# A helical minibinder on a bacterial putative pre-16S rRNA nuclease

The binder covered a hydrophobic stretch of the target's helices, rimmed by charged side chains, together with a neighbouring strand and loop. The target was a putative pre-16S rRNA nuclease from bacteria, and the 77-residue binder met it with two helices. All structures and outcomes here were computed, with each effect inferred from modelled complexes rather than measured.

Target: MGRVIPGGNRVGRLLALDLGTKRVGLAVTDPLKMIASPLSTLTVTSEERLLKQVLDLVGKMDIELVIIGYPLHQDGRVSPGCQHSRNFALALNRKGIQTVLWDERYSSLDAADLLREAGLTRKKATGKLDRIAASFILRDYLESQPS

Starting binder: DDEEAFDAFLDFLEEEFAAPAKEFEENVKKGVSKKDLRKAVKKFEARNEALVYMFYKAKKEGRTDEFKKFLEKLKNQ

Modelled complex:
Amino acid sequence: MGRVIPGGNRVGRLLALDLGTKRVGLAVTDPLKMIASPLSTLTVTSEERLLKQVLDLVGKMDIELVIIGYPLHQDGRVSPGCQHSRNFALALNRKGIQTVLWDERYSSLDAADLLREAGLTRKKATGKLDRIAASFILRDYLESQPS
Amino acid sequence: DDEEAFDAFLDFLEEEFAAPAKEFEENVKKGVSKKDLRKAVKKFEARNEALVYMFYKAKKEGRTDEFKKFLEKLKNQ
């Protein structure tokens, strides 16, 4: 199930971020943390603006934990995307938001990766792909958690 | 043509992620146990996951038009 946020109050939802350089796919759970679904896709204009947008969502939707994709190389070495994810997680932590860096290599099915690979040949970018991929990442996180 | 099939698949997935929310709410009102709710969600998620693999395979084999027709049949059942 979800984690109890420090301070003794249970708060409902989980939020997942699929951080990209141009777009961020968002997915959210229901308050019982059982169903992951696409939420929206944000266009990246600046890290400061993105942080403000995510903080607003955290408050508005009672998010207790933010899951951030951690795109390690197949051999376990960090990538530039990993540093970006780590820096954004730290920025959220400084605002009191609890985060998890989620290793995308251990997703049980690779559905998000298959969708991304299928989208590599597209002429036009689509925000739908980004938020659907975030939903699969969030679903995989939920399945990896005990009880 | 592949792009059209992919867009149709993404639309399908987004709609399918929304469908269990309604059924989920109904089952909560009926008093279905949390355990049984989880089982239903897992079956739904496994289906969507299988569809992603099917689309990926269809794309690699040049058969995305056939997959698009398959999706249309699923929507109409």

Every mutation was in the binder. Each mutant was built on and compared with the working design, the most favorable sequence up to that point.

## The helical face and its rim

The first mutant combined E3D, E45D and V52Y. Binder Glu3 had touched target Arg122, Glu45 lay by target Arg139 and Glu143, and Val52 sat among target Ala111, Leu114, Leu115 and Phe136. Predicted binding was weaker. Tyr52 lost Leu114, and binder Phe17 left target Ser135 and Phe136. The larger ring may have pushed the surfaces apart, though it was not tested alone.

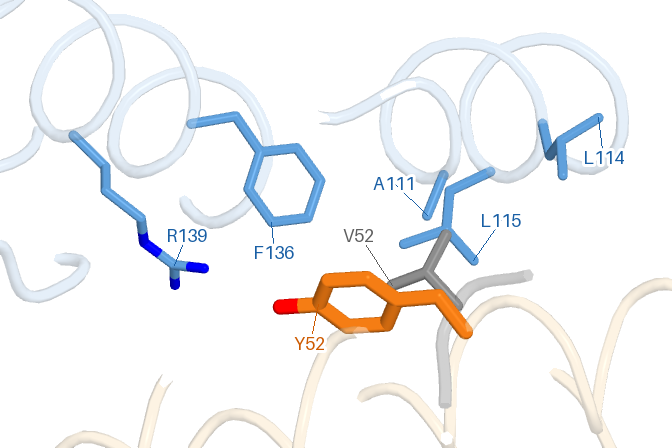
V52Y near target Ala111, Leu114, Leu115 and Phe136, with the old side chain gray, the new one orange and target residues blue. Each close-up shows one of several predicted models, with close polar atoms joined by dashes; the description keeps to bonds found in a majority of the models.

E3Y, L13I and R38E changed residues that touched, respectively, target Arg122, Leu115 with Ile132, and Met34. The set was predicted to destabilize the complex. Ile13 no longer reached Leu115, and binder Tyr53 lost its hydrogen bond to the target Leu109 backbone, but no single cause stood out.

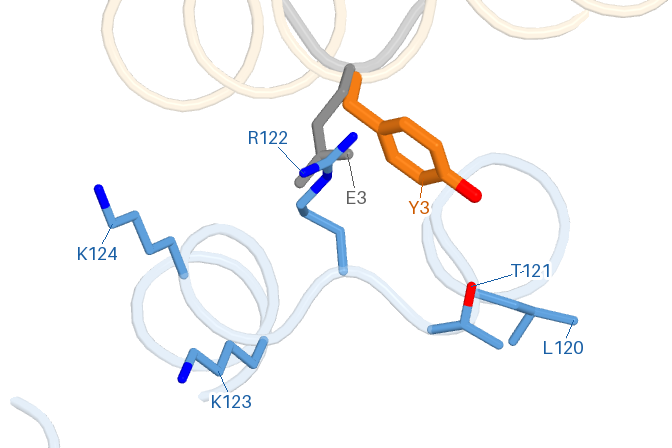
E3Y beside target Arg122, Lys123 and Lys124.

L10T was paired with E45D. Binder Leu10 had nestled against target Lys128, Leu129 and Ile132, and Glu45 against Arg139. Predicted binding was essentially unchanged. Thr10 kept only Ile132, and Asp45 remained near the like charge of target Glu143. A new contact between binder Asn48 and target Phe136 may have compensated.

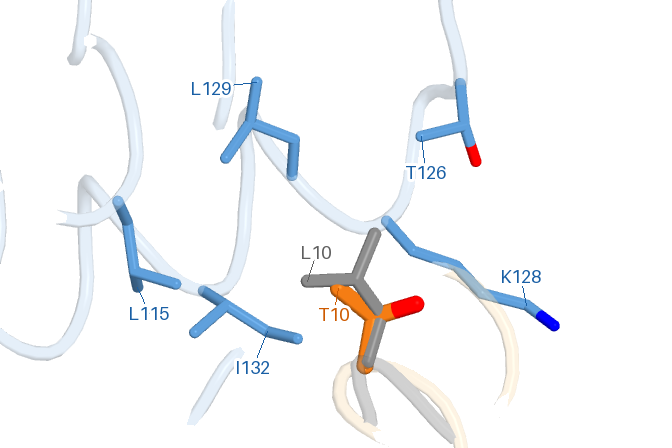
L10T with target Lys128, Leu129 and Ile132.

L10M alone replaced the same leucine, beside target Lys128, Leu129 and Ile132. Predicted stability held level. Methionine reached the same partners, as suits a flexible hydrophobic side chain of similar size.

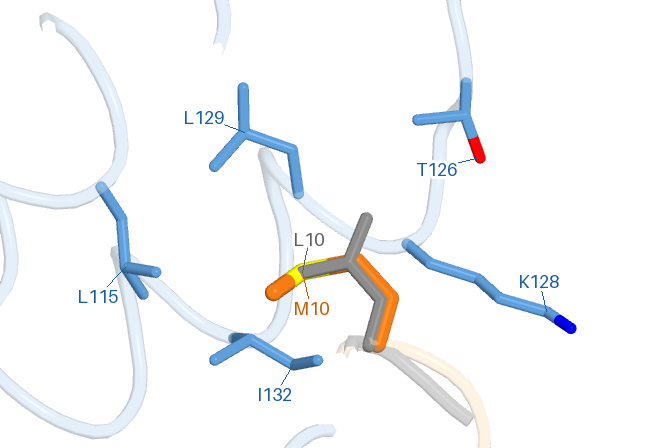
L10M with target Lys128, Leu129 and Ile132.

L37S and E45I altered the second helix, where Leu37 touched target Met34 and Glu45 met target Arg139 near Glu143. Predicted binding was much weaker. Ser37 had no lasting partner, and Ile45 still touched Arg139. Removing the charge repulsion was evidently not enough: uncovering Met34, placing a nonpolar group among charges, or both may have been costly.

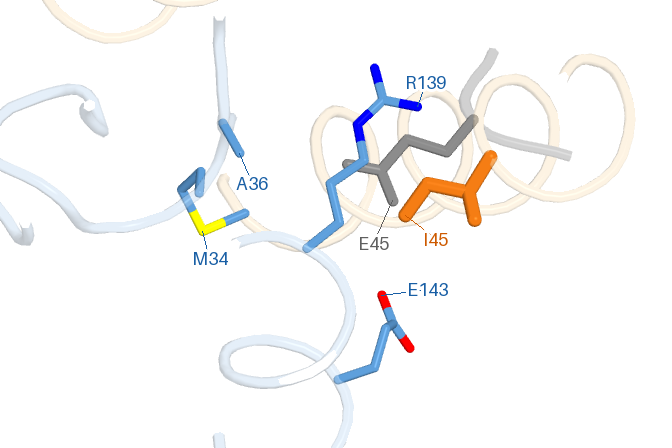
E45I near target Arg139 and Glu143.

## Around target Arg131, Arg139 and Pro38

E14S came with Y53Q. Binder Glu14 had formed a salt bridge with target Arg131, while Tyr53 touched target Leu109 and Leu114 and hydrogen-bonded to the Leu109 backbone. The pair had little effect on predicted binding. Both replacements only grazed the target, suggesting that the original polar bonds contributed little overall.

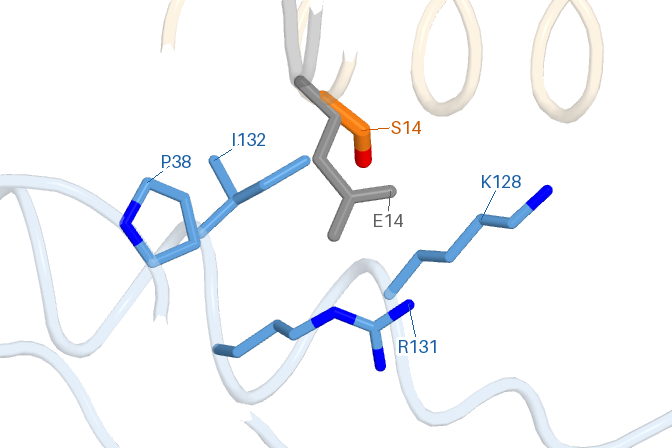
E14S near target Lys128, Arg131 and Ile132.

E14L, on its own, also removed the salt bridge to target Arg131. It was predicted to stabilize the complex and entered the working design. Leu14 lay against target Pro38, Lys128, Arg131 and Ile132. Lysine and arginine have long hydrocarbon stems, so this charged-looking site probably rewarded nonpolar coverage, which serine had been too small to supply.

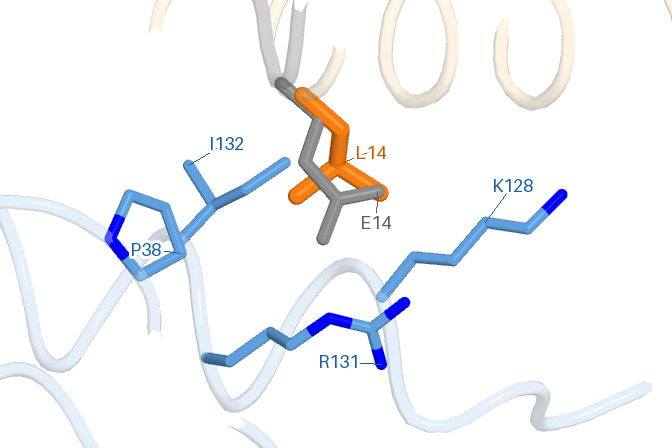
E14L among target Pro38, Lys128, Arg131 and Ile132.

E45N and Y53R followed. Binder Glu45 still sat by target Arg139 and Glu143, whereas Tyr53 now only brushed target Leu114. Predicted binding was stronger, and both were carried forward. Asn45 hydrogen-bonded to Glu143 and, through a backbone interaction, to Arg139, while Arg53 remained peripheral. A neutral amide can turn repulsion into a hydrogen bond, which neither aspartate nor isoleucine had done. That was a plausible explanation, though Y53R may have contributed.

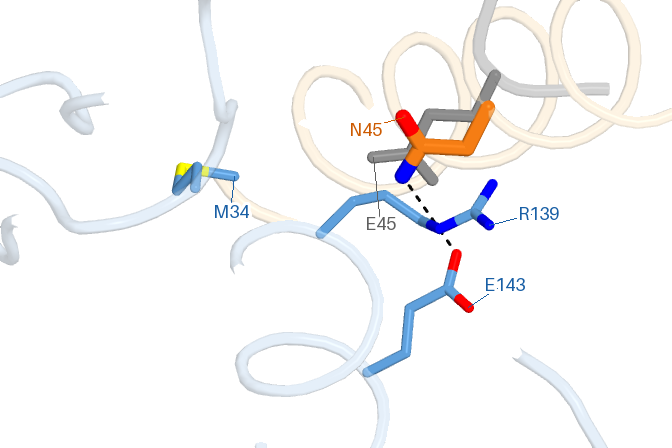
E45N beside target Arg139 and Glu143.

F17I and K34F replaced binder Phe17, which touched target Pro38 and Ser135, and binder Lys34, which touched target Met34. Predicted binding stayed about the same. Ile17 retained only Pro38, Phe34 kept the methionine contact, and binder Leu13 regained target Leu115. Small gains and losses apparently balanced.

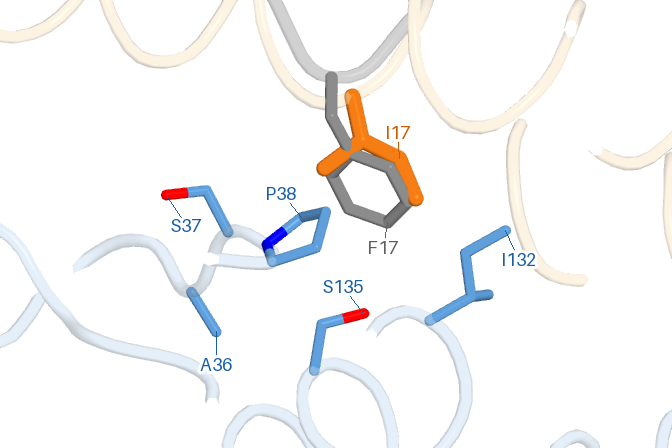
F17I near target Pro38 and Ser135.

## The binder's N-terminal turns and the target's Met34 loop

F9H changed a binder ring that rested on target Leu115. Predicted stability hardly moved. His9 made no persistent contact, and binder Asp7 switched its salt bridge from target Arg122 to Lys128. The helix seemed able to resettle without the phenylalanine.

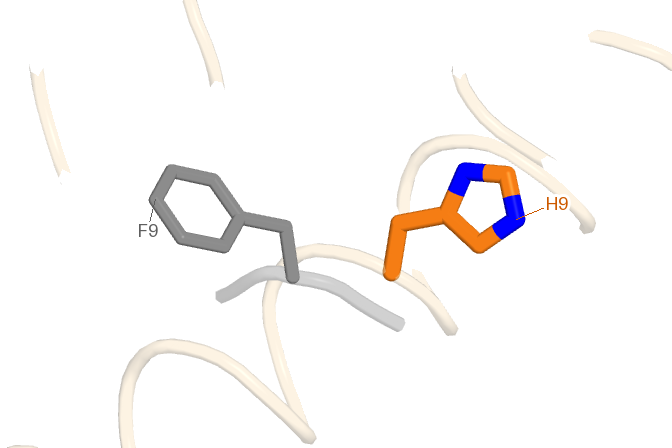
F9H, with the old binder laid onto the new pose and no target residue close enough to be drawn.

E3I and D7E were tested together. Binder Glu3 had touched target Arg122 and hydrogen-bonded to the Lys123 backbone, and Asp7 had a salt bridge to Arg122. The modelled complex was about as stable as before. Ile3 disengaged and Glu7 only skimmed target Lys124 and Ala125, so these exposed polar links appeared dispensable.

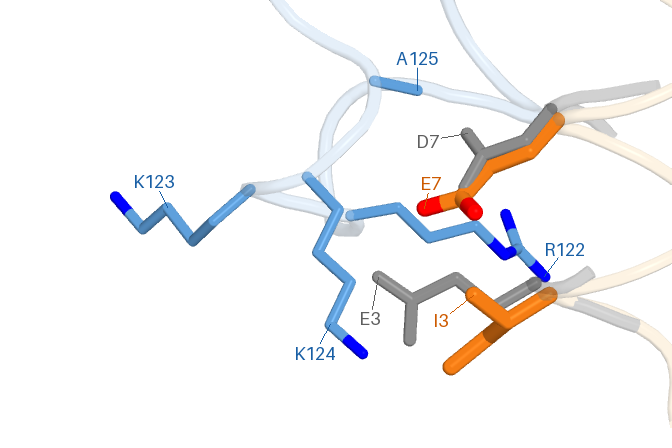
E3I and D7E near target Arg122, Lys123, Lys124 and Ala125.

F6W enlarged a binder ring surrounded by target Leu115, Ala118, Gly119, Arg122 and Leu129. This was predicted to destabilize the complex. Trp6 kept the same neighbours, but binder Phe55 lost target Ala118. The extra bulk probably gained nothing while displacing the second helix.

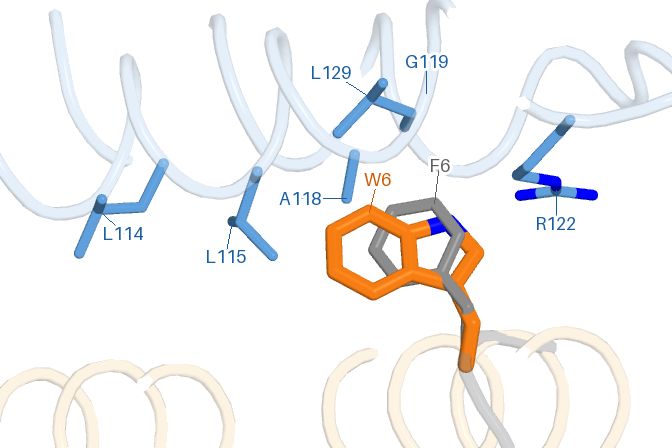
F6W among target Leu115, Ala118, Gly119, Arg122 and Leu129.

F6M replaced that same phenylalanine, alongside E3D at the glutamate touching target Arg122 and Lys123. No clear change in predicted binding followed. Met6 reached just Arg122 and Leu129, and Asp3 made only glancing contact. The site apparently tolerated a slimmer side chain better than a larger one.

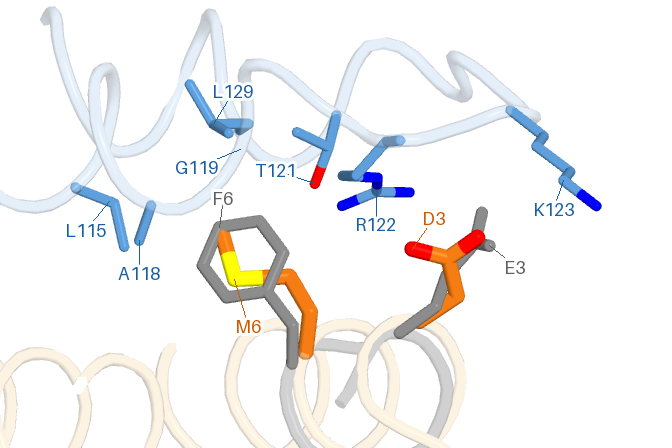
F6M and E3D near target Leu115, Arg122, Lys123 and Leu129.

L10W, F24L and K59Q spanned the interface. Binder Leu10 had met target Lys128, Leu129 and Ile132; Phe24 covered target Asp30, Met34 and Ile35; and Lys59 hydrogen-bonded to the target Ala118 backbone. Together they were predicted to destabilize the complex severely. Trp10 added Leu115 and Leu24 kept its partners, but Gln59 lost the hydrogen bond. Binder Lys34, Phe44 and Asn48 also came away from the target, perhaps because tryptophan acted as a wedge, although no mutation was isolated.

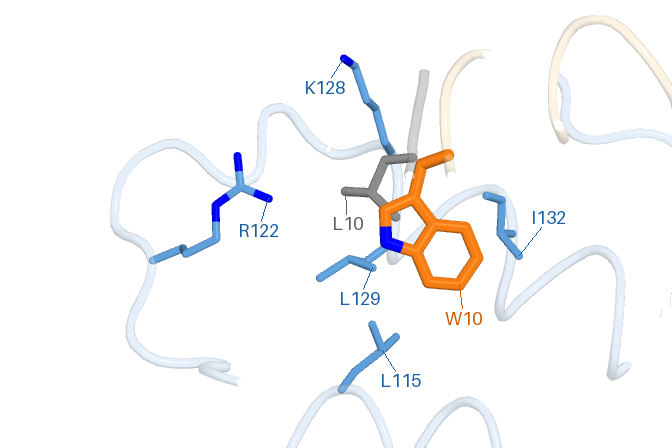
L10W with target Leu115, Lys128, Leu129 and Ile132.

E3D was next combined with L10H, changing the contacts at target Arg122 and Lys123 and the leucine that covered target Lys128, Leu129 and Ile132. Predicted binding weakened. Asp3 touched only Lys123, and His10 lost Ile132. Threonine and methionine had both kept Ile132 in tolerated mutants, so a polar ring may have fitted this hydrophobic spot poorly.

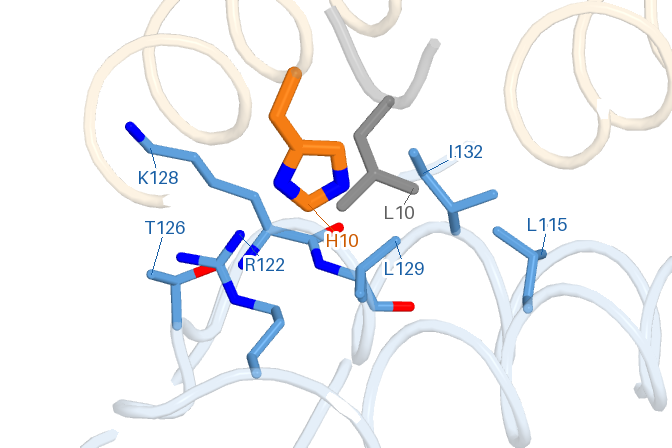
L10H near target Lys128, Leu129 and Ile132.

F6L, A21L and F24H all fell on the first helix. Phe6 had occupied the site around target Leu115 and Arg122, Ala21 scarcely reached target Ser37, and Phe24 lay over target Asp30, Met34 and Ile35. The combination was predicted to stabilize the complex and became the working design. Leu6 touched only Arg122, Leu21 reached Ile35 and Ser37, and His24 kept the old ring's contacts while hydrogen-bonding to Asp30. A polar ring suits a site that mixes an acid with hydrophobic residues, but the credit could not be divided.

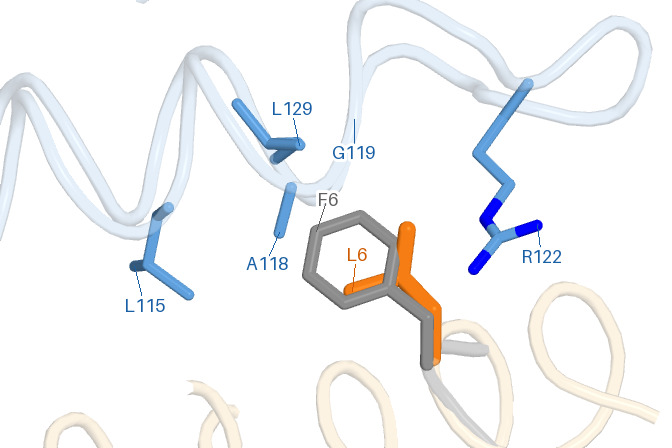
F6L near target Leu115, Ala118, Arg122 and Leu129.

## The basic patch around target Arg122 and Lys128

D2N, E3Q and K59E replaced binder Asp2, which had no regular partner, Glu3, which touched target Arg122, and Lys59, which touched target Ala118. Predicted binding was comparable. Asn2 gained a backbone hydrogen bond with Arg122, Gln3 stayed against it, and Glu59 formed a salt bridge to it. Meanwhile binder Asp7 lost its bridge to target Lys128 and Tyr56 left target Glu117, possibly cancelling the gains.

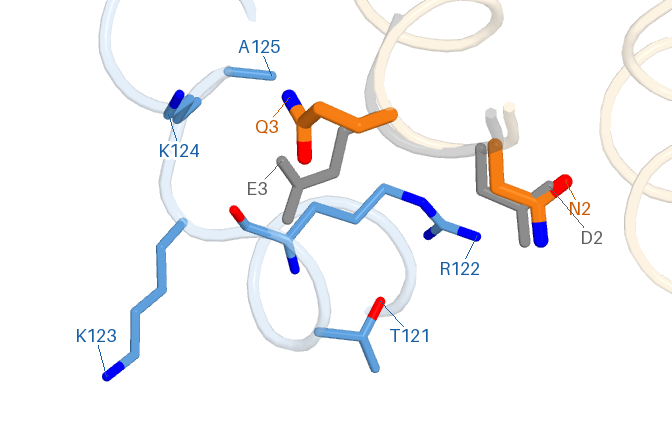
E3Q and D2N beside target Arg122, Lys123 and Lys124.

E3D was joined by P20G. Binder Glu3 had rested against target Arg122, and Pro20 had made no consistent contact. Predicted binding strengthened, and both were kept. Asp3 hydrogen-bonded to the target Lys123 backbone, Gly20 lightly touched target Ile35, and binder Phe17 regained target Ser135 and Phe136, although Leu21 lost Ile35. Removing a mid-helix proline may have let the helix reseat. No earlier mutant containing E3D had improved the prediction, but neither change was tested alone.

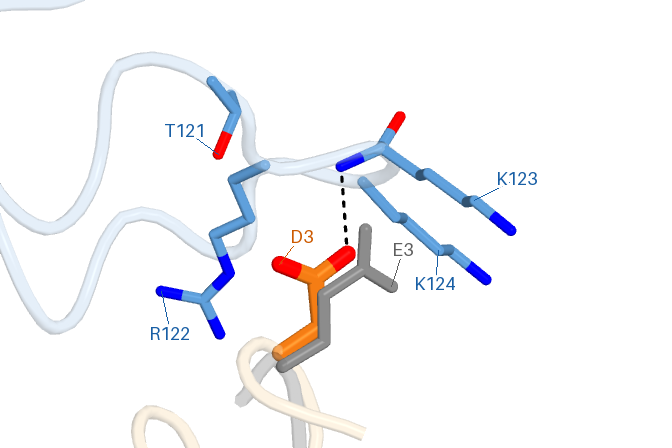
E3D beside target Arg122 and Lys123.

D7E and L10M changed the binder aspartate bridging to target Arg122 and the leucine against target Lys128, Leu129 and Ile132. Predicted stability was much the same. Glu7 bridged to both Arg122 and Lys128, and Met10 preserved the leucine's contacts. The added salt bridge probably counted for little on this exposed rim.

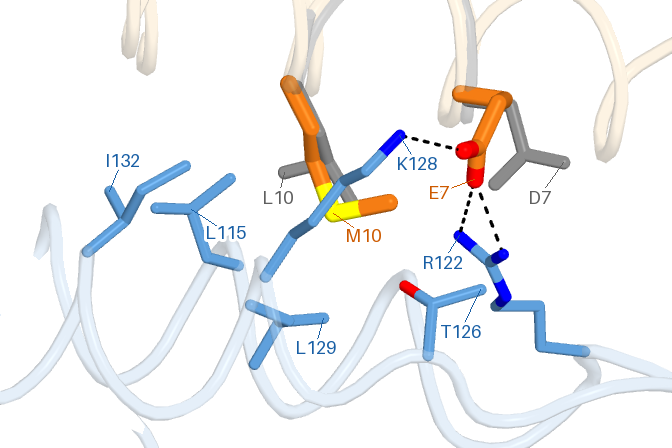
L10M and D7E near target Arg122, Lys128, Leu129 and Ile132.

## What the predictions favor on this target

The best design carried E3D, F6L, E14L, P20G, A21L, F24H, E45N and Y53R. Its predicted binding was much stronger than the starting binder's, and its interface was modelled with confidence.

Final binder: DDDEALDAFLDFLLEEFAAGLKEHEENVKKGVSKKDLRKAVKKFNARNEALVRMFYKAKKEGRTDEFKKFLEKLKNQ

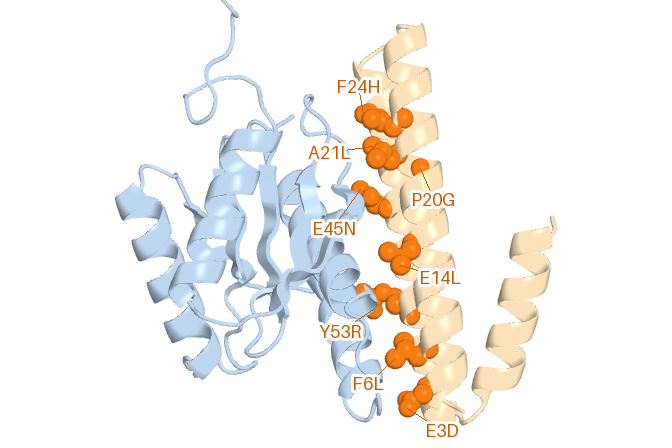
The whole final complex, with the target pale blue, the binder pale orange and side chains that differ from the start as orange spheres.

The predictions favored medium-sized hydrophobic side chains at the centre: leucine or methionine at binder position 10 and leucine at 14, both covering target Ile132 and the stem of Lys128. E14L was the only gain traced to one mutation. The final model also placed binder Phe17 against target Pro38, Ser135 and Phe136, Val52 against Ala111, Leu114, Leu115 and Phe136, and Leu37 against Met34.

Near the target's acids, the predictions favored hydrogen-bonding partners, with binder His24 facing Asp30 and Asn45 facing Glu143. Binder Arg53 ended in a salt bridge with target Asp110. These all arrived in combinations, as did Leu21 and Gly20, so their individual value remained uncertain. Adding or removing salt bridges to target Arg122 and Lys128 generally changed little.

The clearest thing to avoid was tryptophan at binder position 6. Tryptophan or histidine at 10, tyrosine at 52, and serine at 37 with isoleucine at 45 also appeared in mutants with weaker predicted binding. Overall, the models favored snug nonpolar packing without extra bulk, edged by polar groups matched to their neighbours.